Student: The target is cytidylate kinase from Roseburia: MKITIARECGCYGDEVGQVLADRLNVPLYNKKTLTELAKKKGILEHYPDYFGENPAGTLLAVIAEDDGEDSVVHRTPRKVLDELIGETSCILIGRAGNYAYRKENDVVRVFLSGDRESRIHHLMEKHKVKRHEAEAIIEKTEGRRKQYHMYYTGEDWGYAANYDLCINDTRFGIEGTADIIMQYVKDCTAQEK

The starting design is an 83-residue minibinder: MTPEQQATADKLEILEAIQHGGRPLDRMTLLIRNRYGRLFRVYIEGGRIAAYSARGLLADIPLSEDDAAILRELIRRYRERQQ

Predicted complex (target, then binder):
Amino acid sequence: MKITIARECGCYGDEVGQVLADRLNVPLYNKKTLTELAKKKGILEHYPDYFGENPAGTLLAVIAEDDGEDSVVHRTPRKVLDELIGETSCILIGRAGNYAYRKENDVVRVFLSGDRESRIHHLMEKHKVKRHEAEAIIEKTEGRRKQYHMYYTGEDWGYAANYDLCINDTRFGIEGTADIIMQYVKDCTAQEK
Amino acid sequence: MTPEQQATADKLEILEAIQHGGRPLDRMTLLIRNRYGRLFRVYIEGGRIAAYSARGLLADIPLSEDDAAILRELIRRYRERQQ
Repeated sequence: MKITIARECGCYGDEVGQVLADRLNVPLYNKKTLTELAKKKGILEHYPDYFGENPAGTLLAVIAEDDGEDSVVHRTPRKVLDELIGETSCILIGRAGNYAYRKENDVVRVFLSGDRESRIHHLMEKHKVKRHEAEAIIEKTEGRRKQYHMYYTGEDWGYAANYDLCINDTRFGIEGTADIIMQYVKDCTAQEK
Repeated sequence: MTPEQQATADKLEILEAIQHGGRPLDRMTLLIRNRYGRLFRVYIEGGRIAAYSARGLLADIPLSEDDAAILRELIRRYRERQQ
């Protein structure tokens, strides 16, 4: 069982993921931990764009390399994740995980949204910045996420049909959001009976 | 331009450019072809860049310094071809 979590900037995606990981007794993987694992396994340099602070670099670099639907690039997320985590049950934050596992029966693909005002205030507190700076962080981060996702998948980041469950994490907070995801997983398991 | 920027510029070609006034990169509409022959409609306005493929919107983000440098070179090449 894998749970993939994509999220709007300023949501509590890592925190929700950690609650789920603790409750399910599975590891949590994100950009940082996957990068560390890739270094340990000696494959970080084989996929510099996948792990990078500078994926494909720029929007024009993404455009330059867009070769269509069935490219080697679109197969890269699943290939890398197979090499790093294999069949391990886990919580996976970002890295086109929803696309990588889109054909698996034993996956729940989650997208977390949040009220814009809440996300702005969260970032202001987290980074000790003014409102304008928090808004700039959201725009830049979400632009990079959209660009990264389009490059590796050819799909729109955050488009509801590409996920099993889309939740606004502002309304119920971290624990409440995790409760809803856990109920979804429970109901999926019960249907197999 | 950096070697990485130059490499990206060499993989792209502006086929059509419309400057809607002001200076280059203030407000422009571009048709760009990549190394595979695929076409992208690119809009620049208000310090932003938006790019569309045949499948729809790819991104709408702030115009980075790297993308700006690449665009200036592509525009320069386009204008030289028009002379």

How does it sit?

Tutor: Every structure and binding effect here is computed from modelled interfaces, not measured. The binder's strands and helices cover the target's Leu59, Leu60, Ile63 and Ala64. Binder Asp67 hydrogen-bonds to target Thr58 and the backbone just after it, while binder Lys11, Arg35 and Arg38 form salt bridges with the acidic stretch beginning at target Glu65.

Student: The first round makes F40D and L57F in the binder. Phe40 rests on target Ile63 and Asp66, and Leu57 has no steady contact. What is the expected affinity change?

Tutor: None to speak of, so the start remains our template. Asp40 still touches Ile63 but brings a negative charge near target Asp66, and Phe57 only grazes target Met150 and Asp156. The mutations could each be neutral, or could cancel.

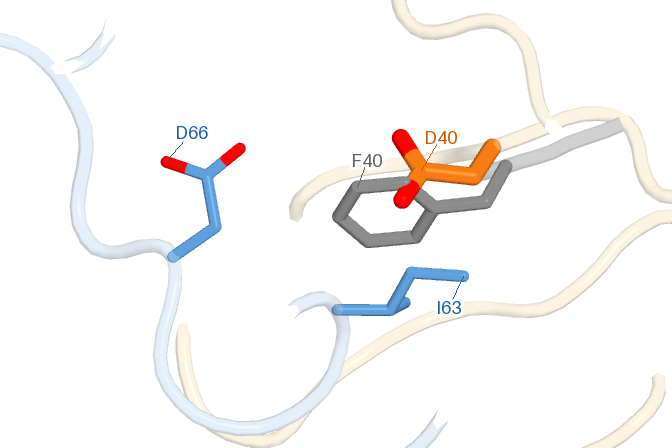
F40D beside target Ile63 and Asp66, with the old side chain gray, the new one orange and target residues blue. In every panel, a dashed line is a polar contact in that particular model; only those that persist from model to model count as bonds in the text.

Student: Ile61, on the binder's fifth strand, lies against target Leu59. Is I61L predicted to bind worse than the template?

Tutor: No, they're comparable, and the template stays. Leu61 touches target Gln147 instead, apparently trading one contact for another.

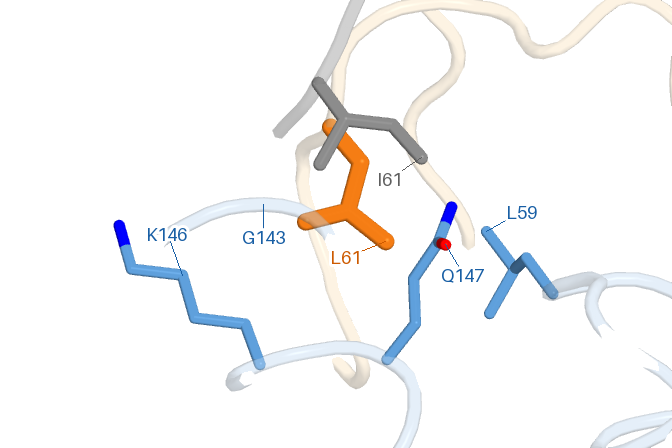
I61L with target Leu59, Gly143, Lys146 and Gln147.

Student: Now I61L comes with E4R and R38V. Glu4 has no regular partner, while Arg38 pairs with target Asp66 and touches target Asp67 and Gly68. Is binding preserved?

Tutor: Preserved and improved, by prediction, so this becomes the template. Arg4 forms a salt bridge with target Asp49, Val38 gives up its bridge but keeps the other contacts, and Leu61 meets target Leu59 and Met150. Since I61L alone changes little, the gain probably needs at least one of its companions.

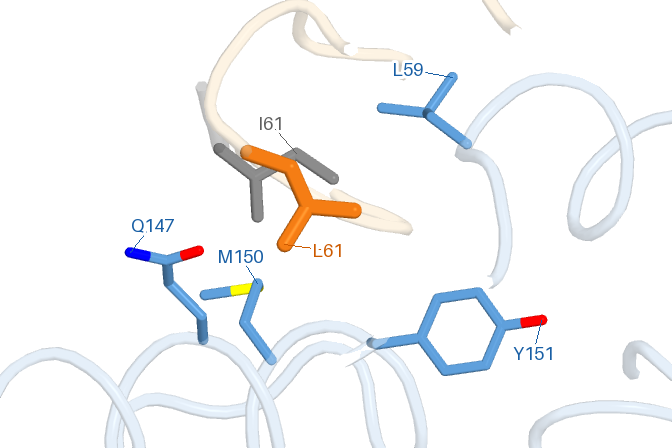
I61L with target Leu59, Gln147, Met150 and Tyr151, the old binder laid onto the new pose.

Student: Would I regret ordering F40K, which replaces the ring lying on target Ile63 and Asp66?

Tutor: Probably; predicted binding gets much worse, and no reliable bound arrangement emerges. Lysine might seem a natural partner for Asp66, but a nearby opposite charge is evidently no guarantee.

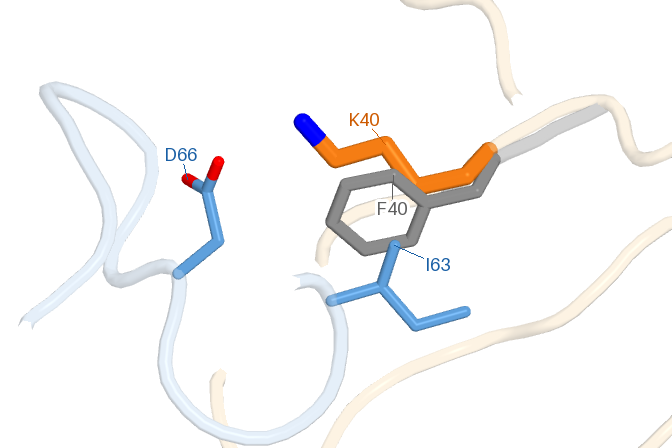
F40K laid onto the earlier design's pose, with target Ile63 and Asp66.

Student: Next are T8M and E80R, both in binder helices. Thr8 touches target Leu60, and Glu80 makes no lasting contact. Stronger binder, weaker binder, or no change?

Tutor: A much stronger binder in the prediction, and the new template. Met8 spreads across target Leu60, Ala61 and Ala64, a greasy surface suited to a long nonpolar side chain. Arg80 finds no steady partner, so methionine is the likelier cause, though neither mutation is tried alone.

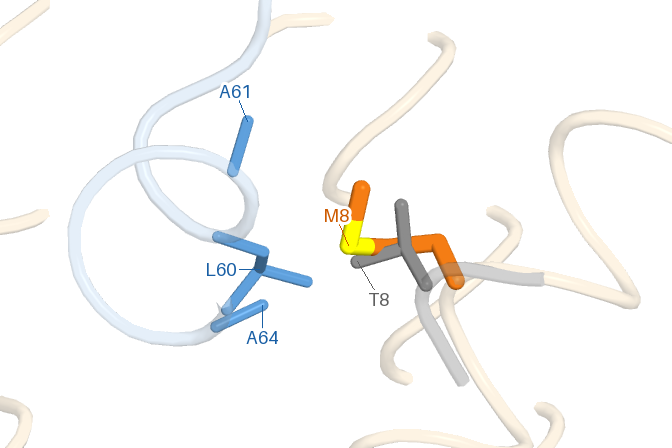
T8M with target Leu60, Ala61 and Ala64.

Student: Then R55L with P62G. Binder Arg55 pairs with target Asp66 and hydrogen-bonds to the backbone of Gly68 and Glu69, while binder Pro62 leans on target Gln147. Is this a gain of affinity?

Tutor: No, predicted affinity falls sharply. Both replacements only brush the target, and Arg4's salt bridge goes too. Leucine cannot reproduce arginine's polar bonds, and glycine may loosen the strand, so either could be responsible.

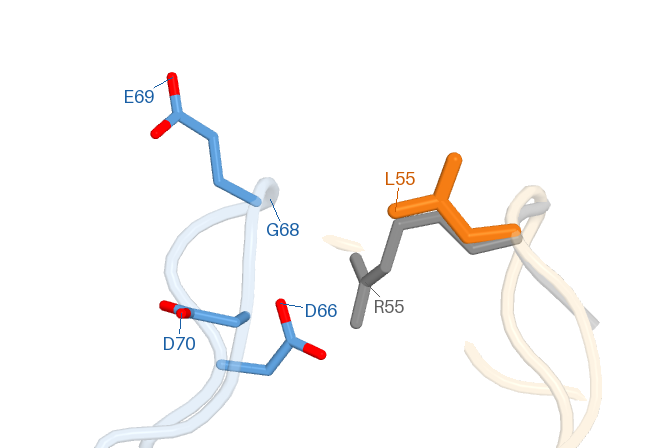
R55L with target Asp66, Gly68, Glu69 and Asp70.

Student: What change is expected from F40D alone on the current template, where Phe40 still covers target Ile63 and Asp66?

Tutor: A large increase, and it is carried forward. Asp40 keeps the Ile63 contact, again close to a like charge. Elsewhere, binder Asn34 gains contact with target Ala64, Val38 with target Asp66, and Leu57 with target Met150, while Lys11 lets go of target Ala64 and Glu65. Perhaps removing the ring lets the binder settle differently; aspartate's own contacts don't explain the gain. The first round had L57F and a different template, so context seems to matter.

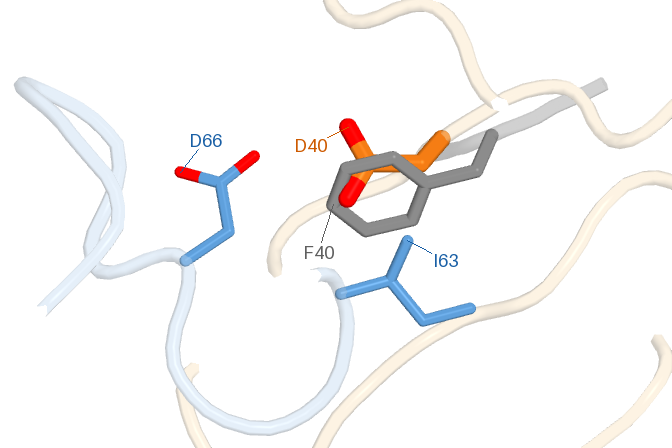
F40D with target Ile63 and Asp66.

Student: Now R55N, L61T and S64T. Arg55 holds the target's acidic loop, Leu61 nestles among target Leu59, Gln147, Met150 and Tyr151, and Ser64 skims target Thr58. Is this variant worse than the template?

Tutor: Yes, far worse in the prediction. Asn55 keeps only a hydrogen bond to the Glu69 backbone, Thr61 barely reaches Leu59 and Met150, and Thr64 still skims Thr58. Binder Arg35 also loses its salt bridge. Shorter side chains at 55 and 61 plausibly cost both charge pairing and nonpolar burial.

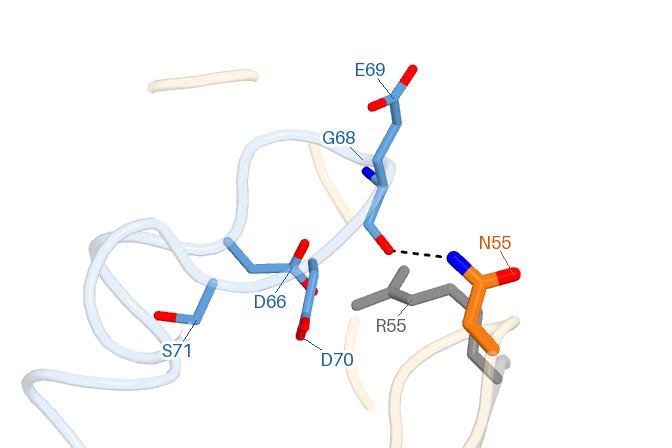
R55N with target Asp66, Gly68, Glu69, Asp70 and Ser71.

Student: Binder Leu58 hydrogen-bonds to target His74 through its backbone. Is binding preserved with L58A?

Tutor: No, it's predicted to be reduced. The hydrogen bond survives and Lys11 regains its contacts, but binder Met8, Tyr36 and Val38 slip off target Ala64, Glu65 and Asp67 respectively. The leucine side chain may help position the binder as a whole.

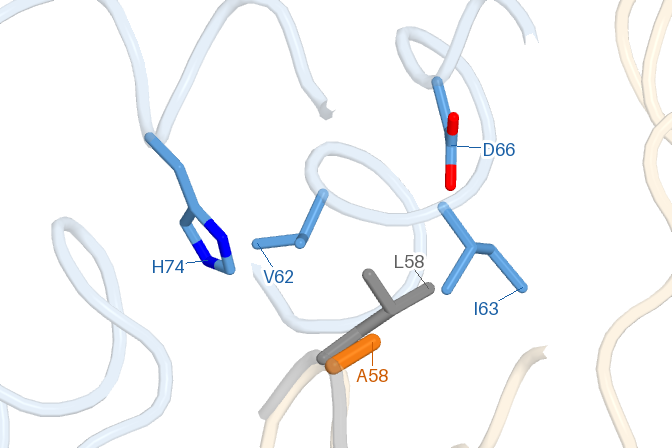
L58A with target Val62, Ile63, Asp66 and His74.

Student: Would I regret ordering R35L, D60H and D66E together? Arg35 pairs with target Glu65, Asp60 grazes target Leu59 and Met150, and the binder's Asp66 grazes target Thr58.

Tutor: Probably; predicted binding drops steeply, with no dependable pose. Leucine cannot form Arg35's salt bridge, which makes it a suspect, but the other mutations aren't cleared.

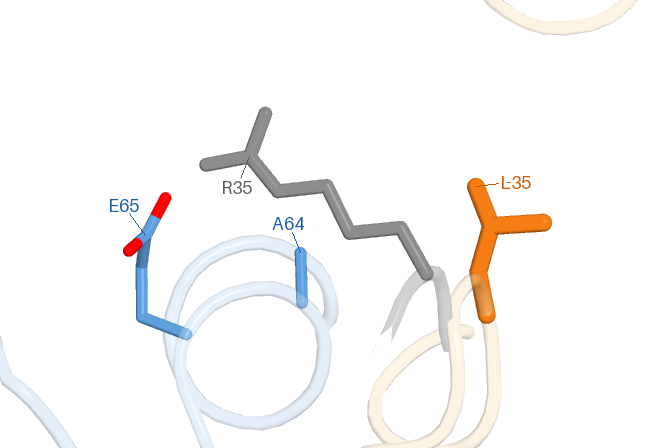
R35L laid onto the earlier design's pose, with target Ala64 and Glu65.

Student: How would you sort I32T, D60N and L61K: stronger, weaker or unchanged? Ile32 lightly touches target Leu60 and Ile63, Asp60 makes its glancing contacts, and Leu61 sits between target Leu59 and the helix carrying Met150.

Tutor: Much weaker, by prediction, and the complex has no trustworthy arrangement. Lys61 would put a charge in largely nonpolar surroundings, and Thr32 could weaken its strand's packing. Their effects can't be separated.

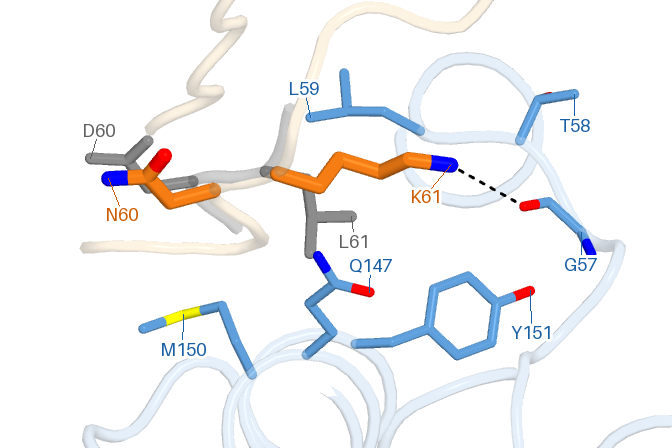
L61K and D60N with target Gly57, Thr58, Leu59, Gln147, Met150 and Tyr151.

Student: Do L58V, L61I and D66N gain affinity? They alter the residue bonded to target His74, the leucine between target Leu59 and Met150, and the aspartate skimming target Thr58.

Tutor: No, computed affinity is greatly reduced. Val58 touches target Val62 and loses the His74 bond, Ile61 keeps only Leu59, and Asn66 rests on Thr58. Branching near the backbone may fit poorly here, although isoleucine and leucine at 61 are comparable in the starting design.

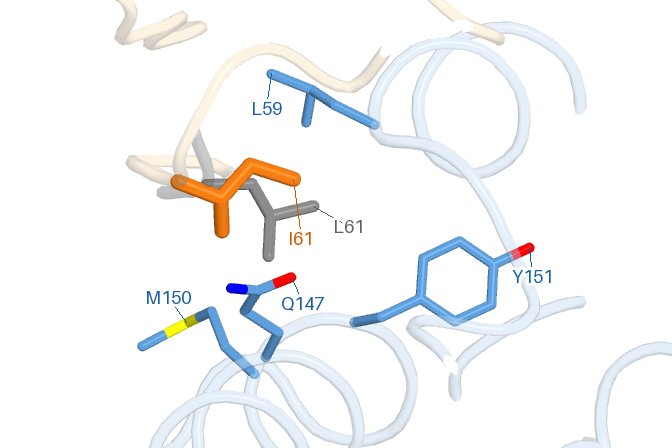
L61I with target Leu59, Gln147, Met150 and Tyr151.

Student: Next come N34M, L57F and L58M. Asn34 hydrogen-bonds to the backbone of target Ile63 and Asp66, Leu57 touches target Met150, and Leu58 has its His74 bond. What change is expected?

Tutor: A large decrease, without a credible pose. Methionine lacks the amide behind Asn34's hydrogen bonds, a plausible cause, though position 58 is also sensitive.

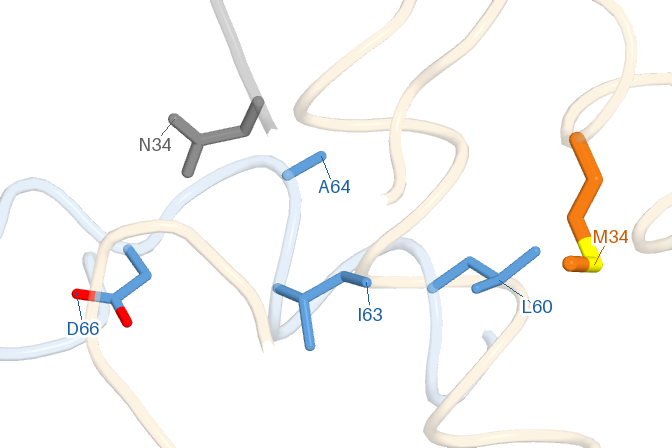
N34M laid onto the earlier design's pose, with target Leu60, Ile63, Ala64 and Asp66.

Student: Is the variant with N34D, A51F and L71H worse than the template? Besides that same asparagine, it changes Ala51, against target Leu59 and Ile63, and Leu71, against target Leu60.

Tutor: Yes, predicted to be far worse, and its placement is uncertain. Aspartate cannot donate hydrogen bonds as asparagine does, phenylalanine may crowd alanine's space, and histidine adds polarity to a greasy contact. Any of these might suffice.

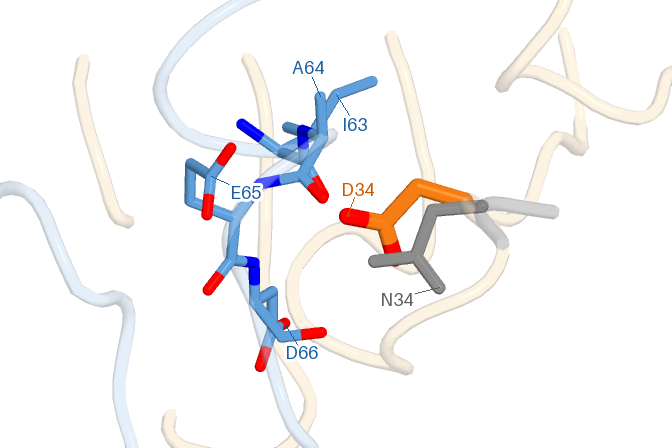
N34D laid onto the earlier design's pose, with target Ile63, Ala64, Glu65 and Asp66.

Student: Binder Asp40 touches target Ile63 and sits near target Asp66. Does D40P preserve binding?

Tutor: No, predicted binding is much reduced, with no convincing pose. Proline removes the like charge, but it also lacks a backbone NH and probably disrupts the third strand.

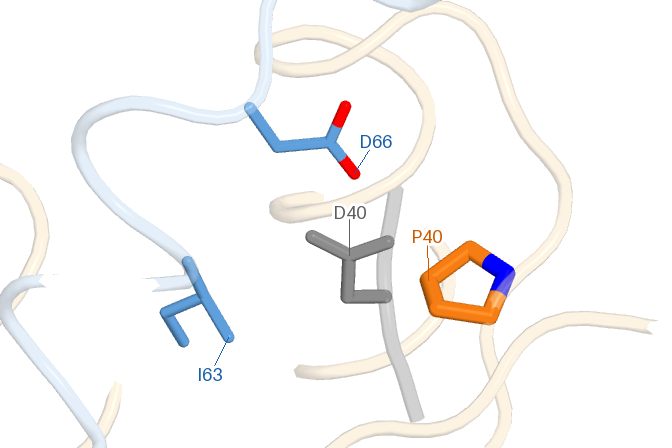
D40P laid onto the earlier design's pose, with target Ile63 and Asp66.

Student: And L58Y, at the residue whose backbone meets target His74: would I regret ordering it?

Tutor: Probably; modelled binding gets far worse. Tyr58 lies on target Val62 without the His74 bond, and binder Met8, Val38 and Leu57 each lose contact area. With alanine also unfavorable, this position seems to need something close to leucine's size and shape.

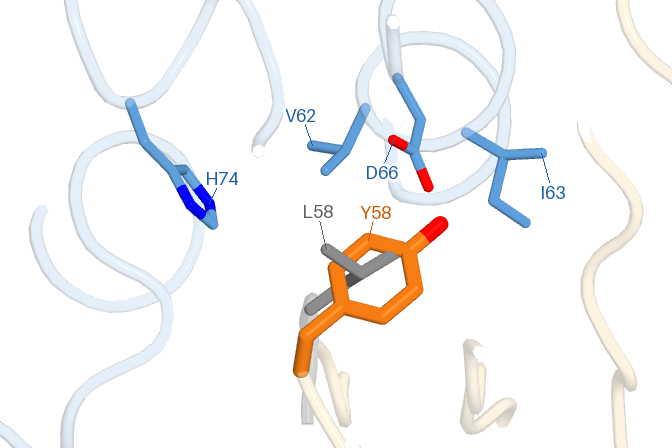
L58Y with target Val62, Ile63, Asp66 and His74.

Student: Where do L12N and L57H fall: stronger, weaker or unchanged? Leu12 covers target Leu60 and Ala64, and Leu57 rests on target Met150.

Tutor: Much weaker in the prediction, with no well-defined complex. Both put polar groups against nonpolar surface, which probably costs burial, though their shares are unknown.

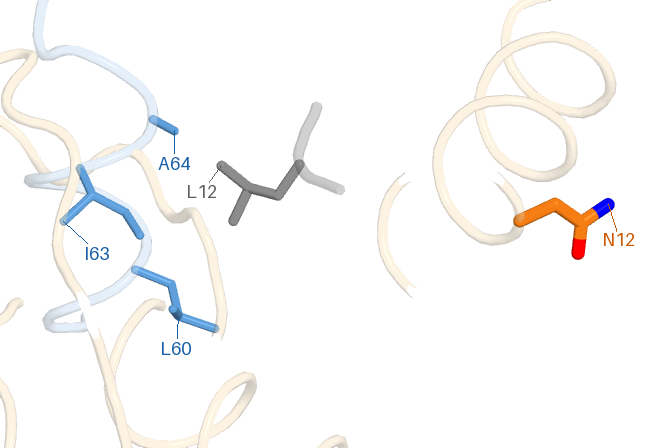
L12N laid onto the earlier design's pose, with target Leu60, Ile63 and Ala64.

Student: Which design is best overall?

Tutor: The template from round seven, carrying E4R, T8M, R38V, F40D, I61L and E80R. It has a confidently modelled interface and is predicted to bind far better than the start.

Its sequence is: MTPRQQAMADKLEILEAIQHGGRPLDRMTLLIRNRYGVLDRVYIEGGRIAAYSARGLLADLPLSEDDAAILRELIRRYRRRQQ

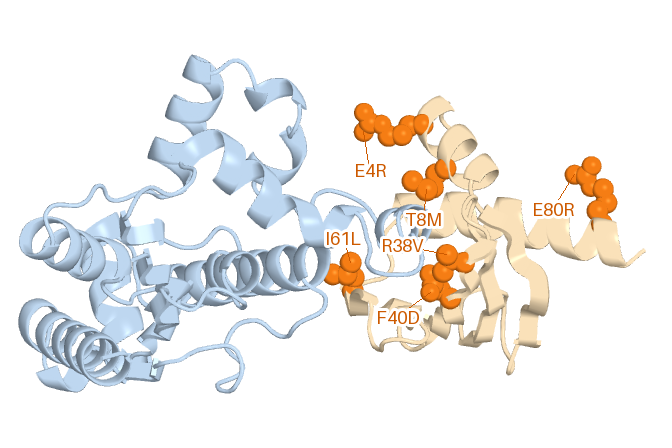
The final complex, with the target pale blue, the binder pale orange and side chains that differ from the start as orange spheres.

Student: So what does this target want from a binder?

Tutor: The predictions favor nonpolar cover for its Leu59, Leu60, Ile63 and Ala64, supplied by binder Met8, Leu12, Ile49, a small Ala51, Ile70 and Leu71. Binder Leu57 and Leu61 extend that cover to target Met150.

Around it they favor well-placed polar groups: binder Asn34 and Asp67 hydrogen-bonding to the target's backbone, Arg35 pairing with target Glu65, and Arg55 with target Asp66. Single mutations support leucine at binder position 58 and, in this template, aspartate at 40. The other preferences rest on contacts and combined mutations, so they are less certain.

The predictions argue against polar replacements on the greasy patch, removing those arginines or Asn34, resizing Leu58, and lysine or proline at 40. Nor do they favor choosing by charge alone: beside the target's acidic stretch, aspartate at 40 fares far better than lysine.